The target is a DUF465 domain-containing protein from Pseudomonadota.

Target sequence: MNMHHEMSHDEIVRCKLTALRMEHRDLDEAIAALSSQQLTSSISLQRLKKQKLSLKDQIARLEDELTPDIIA

Starting antibody Fv, numbered sequentially along each chain: VH: EVQLVESGGGLVQPGGSLRLSCAASGYTYLVDVMNWVRQAPGKGLEWVGDIDTRIGETNYNQNFKDRFTISRDKSKNTAYLQMNSLRAEDTAVYYCARSVFDVAKNTSSWYWGQGTLVTVSS VL: DIQMTQSPSSLSASVGDRVTITCRASESISEDDGSVLNWFQQKPGKAPKLLIYSTSNLQSGVPSRFSGSGSGTDFTLTISSLQPEDFATYYCHQESLESQAFGQGTKVEIK

Folding the sequences together gives this model.
């Protein structure tokens, strides 16, 4: 018989979400910092925005995998 | 500091395949692109393609896109160049080069490996 | 894809000379379009080294005798007073989100 605990699918997904949300927040801060400067590398700013969009899509997919919380 | 360790070069017959690896170490940047650039003996630099190391998106020089594939393993911080259907004219030194942008300093940097020789010969 | 043509393909110069290298793109390079122009230096047997990014910005550690300028399709790298360590091959480089291209190179040799 198996007596040890393994992480559930939802626990694994939530760990991934925490990491991705942190990366998304870091990109938000970087985009804000570059956008406020007069001398900004346009290609780097565009690349950061592209990465942010990709992370947003990944986060949305993982959120769709979670079991809805019905406990009030 | 950023360092790049290339491997996988060598002698291969025409029509053969070879996979090059580029392991990166050091700080991870928000804008971080791994490039493959080759240089045939006595010739100039030729961009082969690149990969965004964070999202895995690739771009290719049109001359190679049917035969060459770029990928990465995010957990190993390593990029790969898979070369198929090799020809004599693919003989070159292959460099990996990491282009990064430091948001805090608002500066661009490029870091290059020392290159690995691929020889395609019967 | 953008084609990059450098001029001259090679030149001979003496220490102290002013050296100018030009790069012509087959289509306009503009940061508004997400495209930039860079310059690299390569010495024999060595990997290339970034000198200038986004037309005119010197990379850290690059001497101030190097400068870049240009817009549209025409770009220039200038070395105001050539030094012994500057004998090398120079490449212009176009970069965008979707593609990159190098010029064919300009070899700077000792006269």
């Amino acid at each position: 018989m198996n007596m040890h605990h393994e992480m559930s699918h939802d626990e694994i997904v939530r760990c991934k979400l925490t990491a991705l949300r942190m990366e998304h927040r870091d990109l938000d801060e970087a985009i804000a910092a570059l956008s406020s400067q007069q001398l900004t590398s346009s290609i780097s700013l565009q690349r950061l925005k592209k990465q942010k969009l990709s992370l947003k899509d990944q986060i949305a997919r993982l959120e769709d995998e979670l079991t809805p919380d019905i406990i009030a | 500091e950023v360092q790049l360790v290339e491997s996988g070069g060598g002698l291969v017959q025409p029509g053969g395949s070879l996979r090059l690896s580029c392991a990166a170490s050091g700080y991870t940047y928000l804008v971080d692109v791994m490039n493959w650039v080759r240089q045939a003996p006595g010739k100039g630099l030729e961009w082969v393609g690149d990969i965004d190391t964070r999202i895995g998106e690739t771009n290719y020089n049109q001359n190679f896109k049917d035969r060459f594939t770029i990928s990465r393993d995010k957990s190993k911080n390593t990029a790969y160049l898979q070369m198929n259907s090799l020809r004599a004219e693919d003989t070159a030194v292959y460099y990996c080069a990491r282009s990064v942008f430091d948001v805090a300093k608002n500066t661009s940097s490029w870091y290059w490996g020392q290159g690995t020789l691929v020889t395609v010969s019967s | 894809d953008i084609q990059m043509t450098q001029s001259p393909s090679s030149l001979s110069a003496s220490v102290g000379d002013r050296v100018t290298i030009t790069c012509r793109a087959s289509e306009s390079i503009s940061e508004d379009d997400g495209s930039v122009l860079n310059w690299f230096q390569q010495k024999p047997g060595k990997a290339p080294k970034l000198l200038i990014y986004s037309t005119s910005n010197l990379q850290s550690g690059v001497p101030s005798r190097f400068s870049g300028s240009g817009s549209g399709t025409d770009f220039t790298l200038t070395i105001s007073s050539l030094q012994p360590e500057d004998f090398a091959t120079y490449y212009c480089h176009q970069e965008s989100l979707e593609s990159q291209a190098f010029g064919q190179g300009t070899k700077v040799e000792i006269k």

All structures and binding effects here are model predictions, and experiments might show otherwise.

The first trial puts serine in place of H:Ile55, threonine in place of H:Asn106 and tryptophan in place of L:Ser96 (H: and L: mark the binder's heavy and light chains; unprefixed residues are the target's). The isoleucine rests against Gln51 and Ser54, the asparagine hydrogen-bonds to Gln37 and the Leu39 backbone, and the serine grazes Ile43 and Arg47. The predicted verdict is reduced binding. The variant cannot be placed reliably, and no single mutation can be blamed. The starting design remains the parent, the best design so far, on which each trial builds.

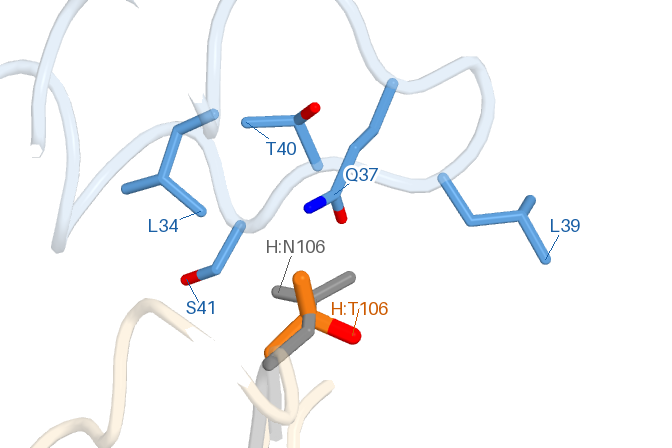
Threonine at H:106 near Gln37 and Leu39, overlaid on the parent's pose, with the old side chain gray, the new one orange and target residues blue. Dashes in these pictures mark polar contacts in a single prediction; a bond that most other predictions lack is treated as absent in the text.

Trial 2 puts isoleucine in place of L:Glu95, a CDR-L3 residue that touches Ile43 and forms a salt bridge with Arg47. In the parent, this mutation shifts predicted binding sharply for the worse. No dependable pose emerges, but isoleucine plausibly leaves the arginine's charge without a partner.

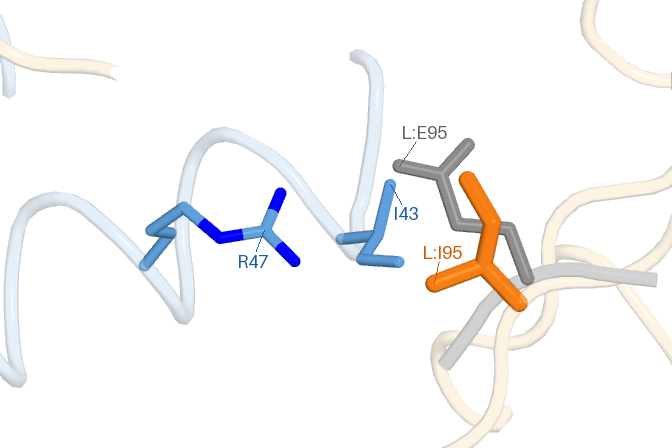
Isoleucine at L:95 with Ile43 and Arg47, overlaid on the parent's pose.

Trial 3 combines glycine in place of H:Val33, threonine in place of H:Val103 and valine in place of L:Leu97. The old residues contact, respectively, Arg47; Ala30 and Leu34; and Gln46 and Arg47. The variant is predicted to be strongly affinity-lowering. Its pose is uncertain, though each mutation removes nonpolar surface, and the losses may add up.

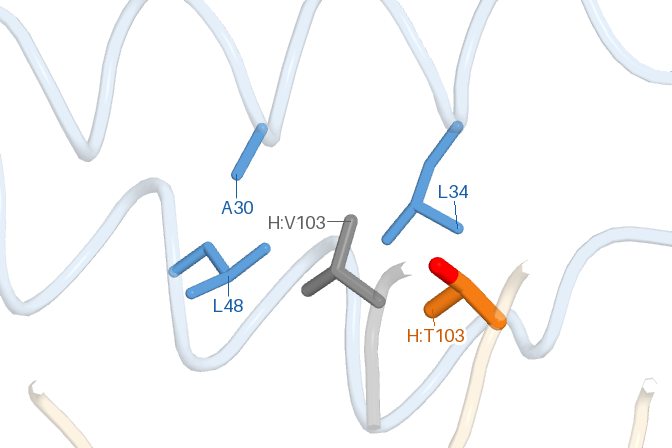
Threonine at H:103 with Ala30, Leu34 and Leu48, overlaid on the parent's pose.

Trial 4 puts arginine in place of H:Asp52, which sits in CDR-H2 and hydrogen-bonds to Gln51. The model suggests this leaves the binder less able to bind. There is no trustworthy pose, but a long positive side chain probably sits poorly near Arg47 and Lys50.

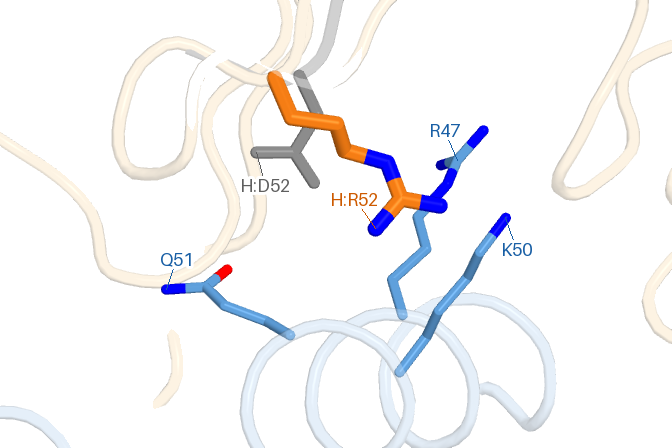
Arginine at H:52 with Arg47, Lys50 and Gln51.

Trial 5 puts tyrosine in place of H:Leu30, a CDR-H1 residue that touches Leu27 and makes a backbone hydrogen bond to Gln51. The variant is expected to roughly equal the parent, which stays. Tyrosine keeps that bond and exchanges Leu27 for Asp26 and Leu48, apparently an even trade.

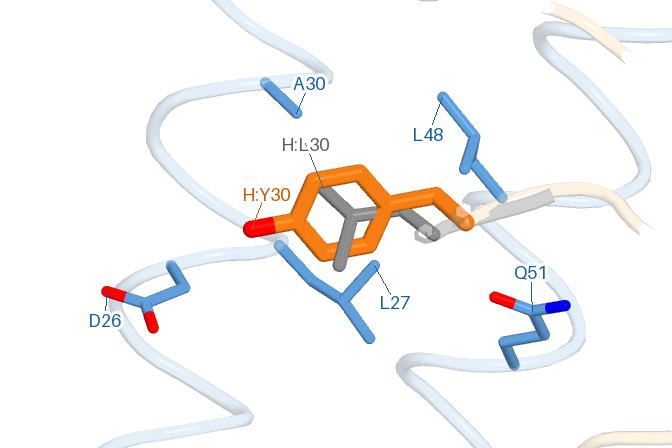
Tyrosine at H:30 with Asp26, Leu27, Leu48 and Gln51.

Trial 6 puts methionine in place of L:Leu97, which lies against Gln46 and Arg47. Carrying it, the binder is essentially unchanged in predicted binding, and the mutation is not kept. Methionine also reaches Ile43 and Lys50, but L:Glu31 loses a hydrogen bond to the Ser42 backbone, perhaps cancelling the gain.

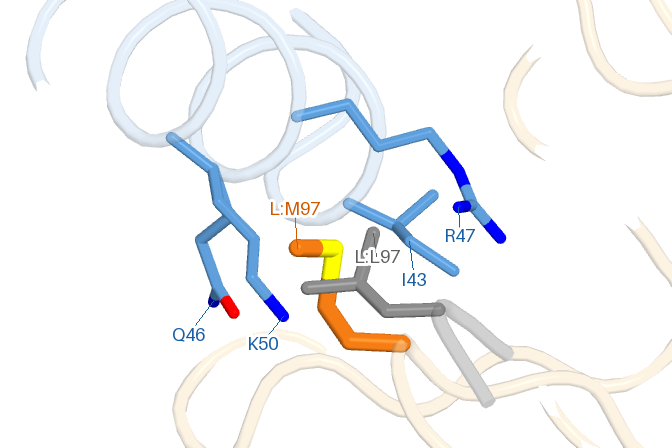
Methionine at L:97 with Ile43, Gln46, Arg47 and Lys50.

Trial 7 puts arginine in place of H:Val103, the CDR-H3 residue against Ala30 and Leu34. The computed verdict is reduced binding. The model settles on no pose; a large charged group is likely a poor match for this nonpolar patch.

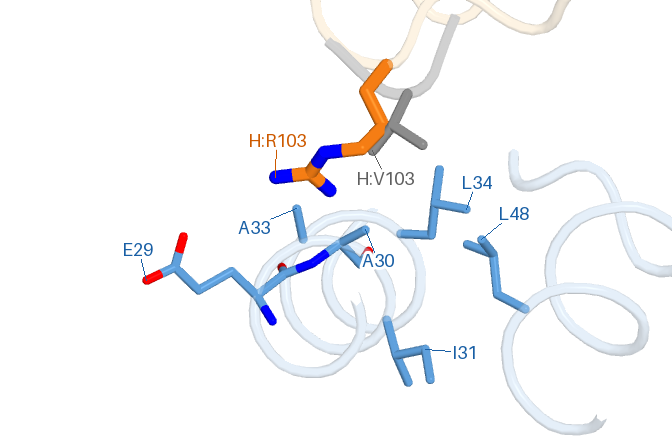
Arginine at H:103 near Ala30, Ala33 and Leu34, overlaid on the parent's pose.

Trial 8 brings tyrosine in place of H:Val31, serine in place of H:Phe101 and glutamine in place of L:Glu31. The valine touches Arg47 and Leu48, the phenylalanine covers Leu34, Ser41 and Ser44, and the glutamate hydrogen-bonds to Ser42. Together they shift modelled binding unfavorably. With no reliable pose, crowding at H:31 and lost packing at H:101 are both candidate explanations.

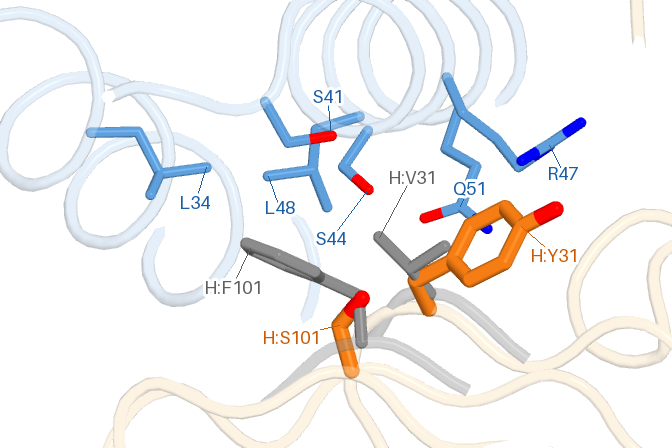
Tyrosine at H:31 and serine at H:101 near Leu34, Ser44 and Leu48, overlaid on the parent's pose.

Trial 9 changes only H:Val31, putting phenylalanine in its place beside Arg47 and Leu48. This variant is predicted to be affinity-lowering. Its placement is doubtful, but the result suggests there is too little room here for an aromatic ring.

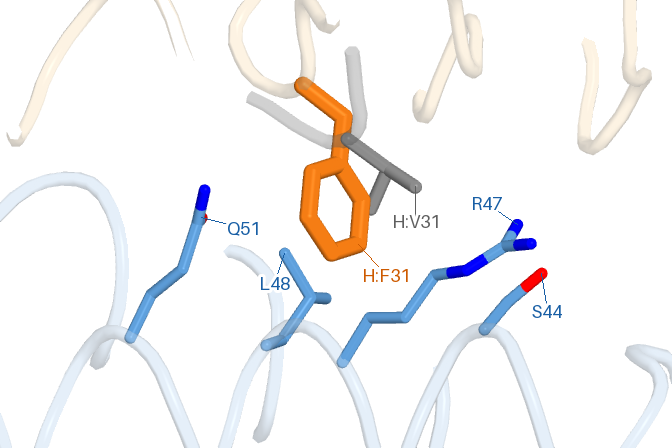
Phenylalanine at H:31 with Ser44, Arg47, Leu48 and Gln51.

Trial 10 puts threonine in place of L:Val36, a CDR-L1 residue resting on Ile43. The binder is predicted to become much less able to bind, and no firm pose is found. Threonine has nearly valine's shape, so the likely cost is a hydroxyl where a methyl suited the nonpolar contact.

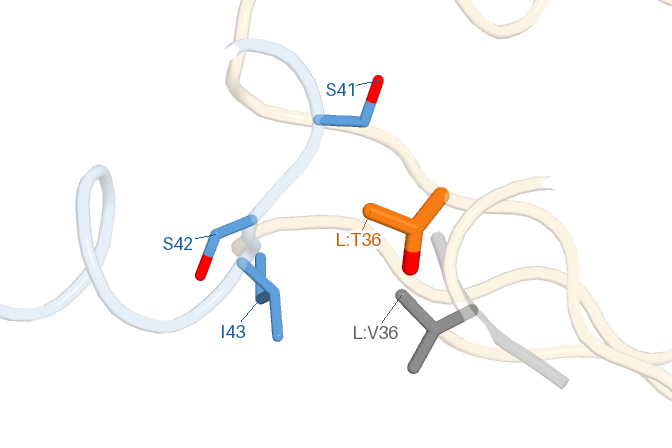
Threonine at L:36 with Ser41, Ser42 and Ile43.

Trial 11 uses histidine in place of H:Asp52, lysine in place of H:Arg54 and glycine in place of H:Asn106. The aspartate and arginine both contact Gln51, the arginine also pairs with Glu23, and the asparagine bonds to Gln37 and Leu39. The variant is expected to fall short of the parent. Its pose is unresolved, and disturbing any of these polar contacts could be responsible.

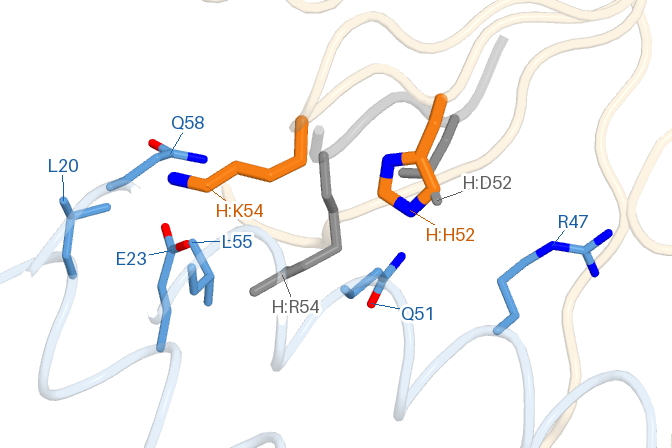
Histidine at H:52 and lysine at H:54 near Glu23, Arg47 and Gln51, overlaid on the parent's pose.

Trial 12 has leucine in place of L:Asp32, valine in place of L:Glu95 and tryptophan in place of L:Ser96. The aspartate brushes Gln46, while the glutamate and, faintly, the serine meet Ile43 and Arg47. Carrying these, the binder is severely impaired in predicted binding and lacks a credible pose. Losing the glutamate may be enough, as in trial 2, though the other mutations could contribute.

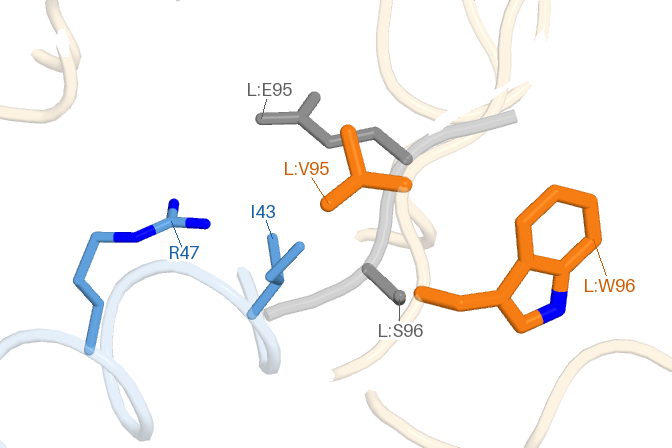
Valine at L:95 and tryptophan at L:96 with Ile43 and Arg47, overlaid on the parent's pose.

Trial 13 puts isoleucine in place of H:Leu30, the residue touching Leu27 and bonded through its backbone to Gln51. The predicted verdict is improved binding, and this variant becomes the parent. Isoleucine keeps Leu27 and adds Asp26, Ala30 and Leu48, so its branching may fit this helical surface better than leucine or tyrosine does. The Gln51 bond drops out, and elsewhere H:Asn106 gains hydrogen bonds to Gln38 and Thr40 while L:Glu31 loses backbone-mediated bonds with Ser42.

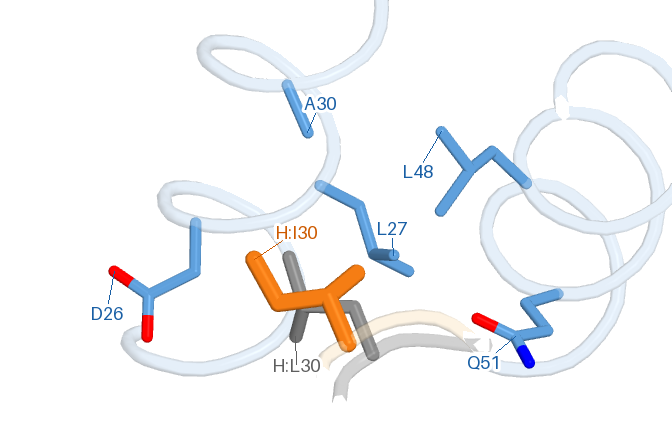
Isoleucine at H:30 with Asp26, Leu27, Ala30 and Leu48.

Trial 14 puts leucine in place of H:Glu57, serine in place of L:Glu31 and phenylalanine in place of L:Glu95. These glutamates engage, respectively, Lys50; Ser42 and Gln46; and Ile43 and Arg47. In the new parent, the mutations shift predicted binding steeply downward. No pose is dependable, but removing the salt-bridge partners of both Lys50 and Arg47 is a likely cause.

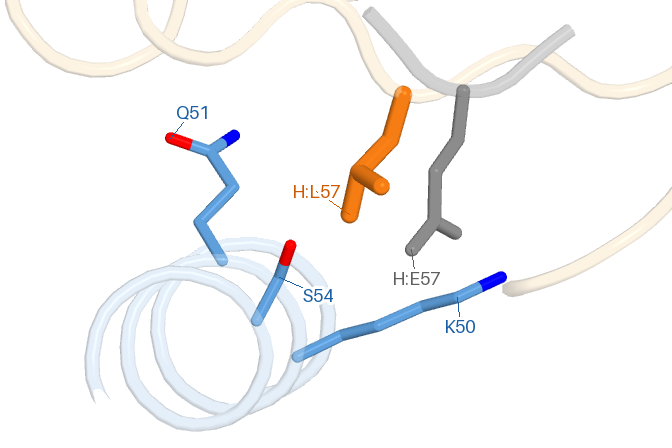
Leucine at H:57 with Lys50, Gln51 and Ser54.

Trial 15 combines isoleucine in place of H:Val31, threonine in place of L:Ser96 and isoleucine in place of L:Leu97. The valine touches Arg47 and Leu48, the serine now makes a backbone hydrogen bond to Arg47, and the leucine meets Ile43, Gln46 and Arg47. The variant is predicted to be affinity-enhancing, and all three mutations are carried forward. H:Ile31 lies against Ser44 and Leu48, and L:Thr96 only skims Ile43. L:Ile97 contacts Gln46, Arg47 and Lys50 and takes over the backbone bond to Arg47. Elsewhere, H:Asp52 gains a salt bridge to Arg47, and CDR-H3 trades its Gln38 and Thr40 bonds for more contact with Gln37. Small shape changes may seat the loops better, but the credit cannot be divided.

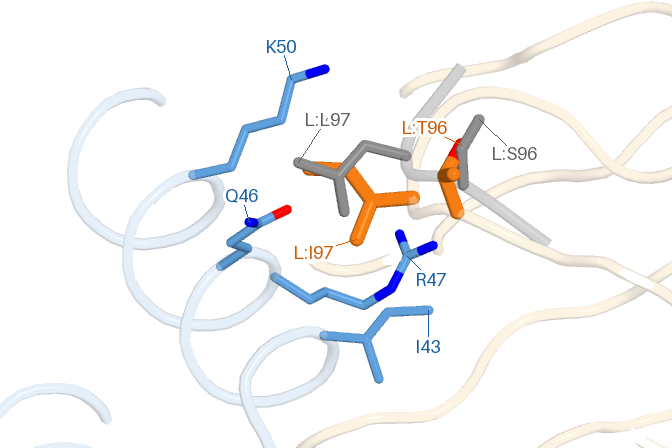
Isoleucine at L:97 and threonine at L:96 with Ile43, Gln46, Arg47 and Lys50.

Trial 16 brings isoleucine in place of H:Val103, proline in place of H:Ser108 and asparagine in place of L:Ser30. The valine now touches Leu34 and makes a backbone bond to Gln37; neither serine has lasting target contact. The model leaves this binder better able to bind, and it becomes the parent. H:Ile103 keeps those contacts and extends over Ala30 and Ala33, while L:Ile97 picks up Ile43 and L:Asp32 loses a backbone bond to Ser42. Wider nonpolar coverage is a plausible reason, although the proline and asparagine, also out of steady contact, could help by shaping their loops.

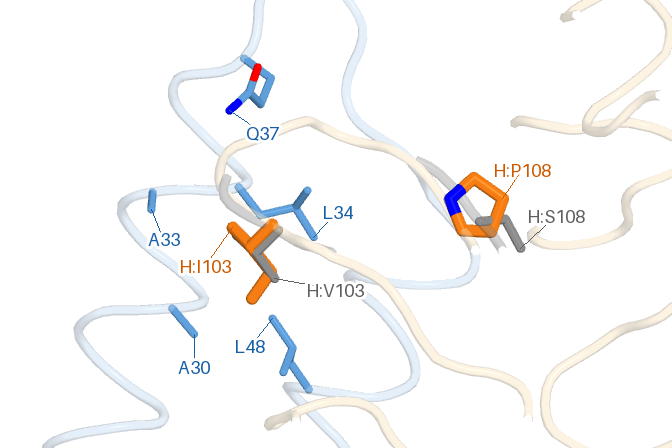
Isoleucine at H:103 and proline at H:108, with Ala30, Ala33, Leu34 and Gln37.

Trial 17 puts threonine in place of H:Ile55, which rests against Gln51 and Ser54. The variant is expected to fall short of the parent. Threonine keeps both neighbors and adds Leu55 and a backbone bond to Gln58, so local contacts do not explain the result. H:Phe101 loses Leu34, which may matter more.

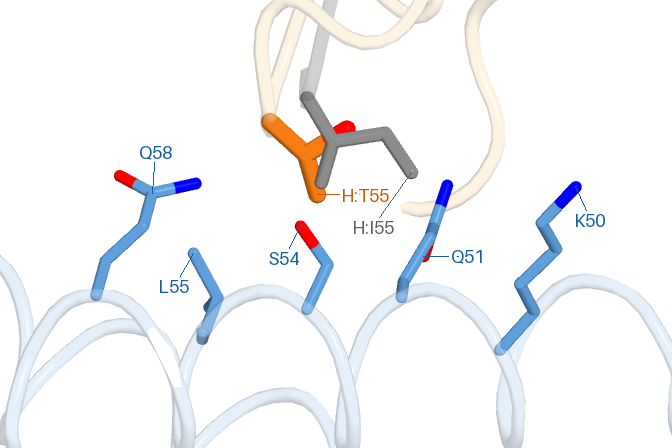
Threonine at H:55 with Gln51, Ser54, Leu55 and Gln58.

Trial 18 puts arginine in place of L:Gly34, a CDR-L1 residue in faint contact with Ser42, Ile43 and Gln46. Carrying it, the binder is greatly impaired in predicted binding. Arginine only brushes Ile43. Although H:Ile55 gains Leu55, the heavy chain loses the links from H:Ile30 to Gln51, H:Asp52 to Arg47 and H:Phe101 to Leu34. Replacing a compact, flexible glycine may shift how the whole antibody sits.

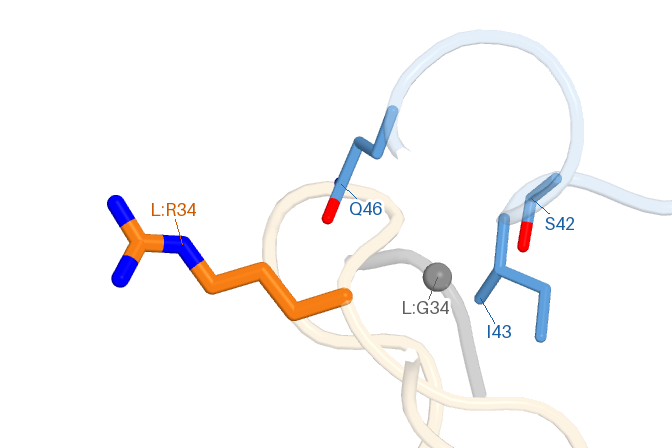
Arginine at L:34 with Ser42, Ile43 and Gln46.

The best design is the trial 16 variant, carrying H:Ile30, H:Ile31, H:Ile103, H:Pro108, L:Asn30, L:Thr96 and L:Ile97. It is predicted to bind far better than the start, with moderate confidence in its interface.

Final sequence: VH: EVQLVESGGGLVQPGGSLRLSCAASGYTYIIDVMNWVRQAPGKGLEWVGDIDTRIGETNYNQNFKDRFTISRDKSKNTAYLQMNSLRAEDTAVYYCARSVFDIAKNTPSWYWGQGTLVTVSS VL: DIQMTQSPSSLSASVGDRVTITCRASESINEDDGSVLNWFQQKPGKAPKLLIYSTSNLQSGVPSRFSGSGSGTDFTLTISSLQPEDFATYYCHQETIESQAFGQGTKVEIK

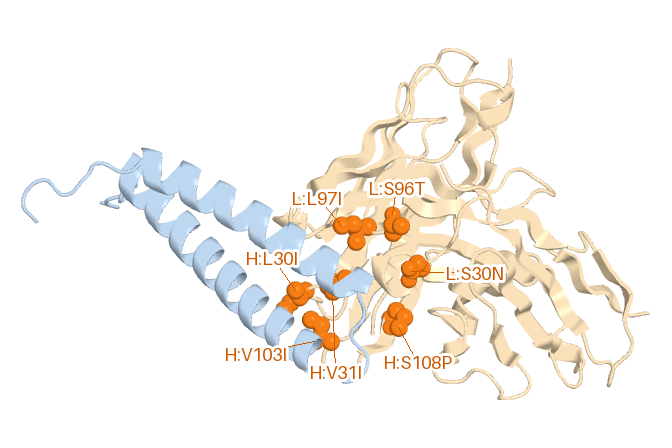
The final complex, with the target pale blue, the binder pale orange and side chains that differ from the start as orange spheres.

The predictions favor branched, nonpolar side chains against this target's helices: isoleucine at H:31 by Ser44, Arg47 and Leu48, at H:103 over Ala30, Ala33 and Leu34, at H:55 by Gln51 and Ser54, and at L:97 along Ile43, Gln46, Arg47 and Lys50. L:Val36 covers Ile43, H:Val33 meets Arg47, and H:Phe101 lies over Leu34. Isoleucine at H:30 is the only gain isolated to one mutation, though its steady contact in the final model is just a backbone bond to Gln51.

Around this packing, the predictions favor complementary charge: H:Asp52 for Arg47, H:Glu57 and L:Glu98 for Lys50, and H:Arg54 and the framework's H:Lys74 for Glu23. H:Asn106 supplies a hydrogen bond to the Leu39 backbone. Glutamate is worth keeping at L:95, since every variant replacing it fares far worse in the model, even though the final design shows it steadily touching only Ile43.

The predictions argue against aromatic rings at H:31, threonine at L:36 or H:55, nonpolar residues at L:95, and arginine at H:52, H:103 or L:34. They favor small refinements of nonpolar shape that leave the charged partners in place.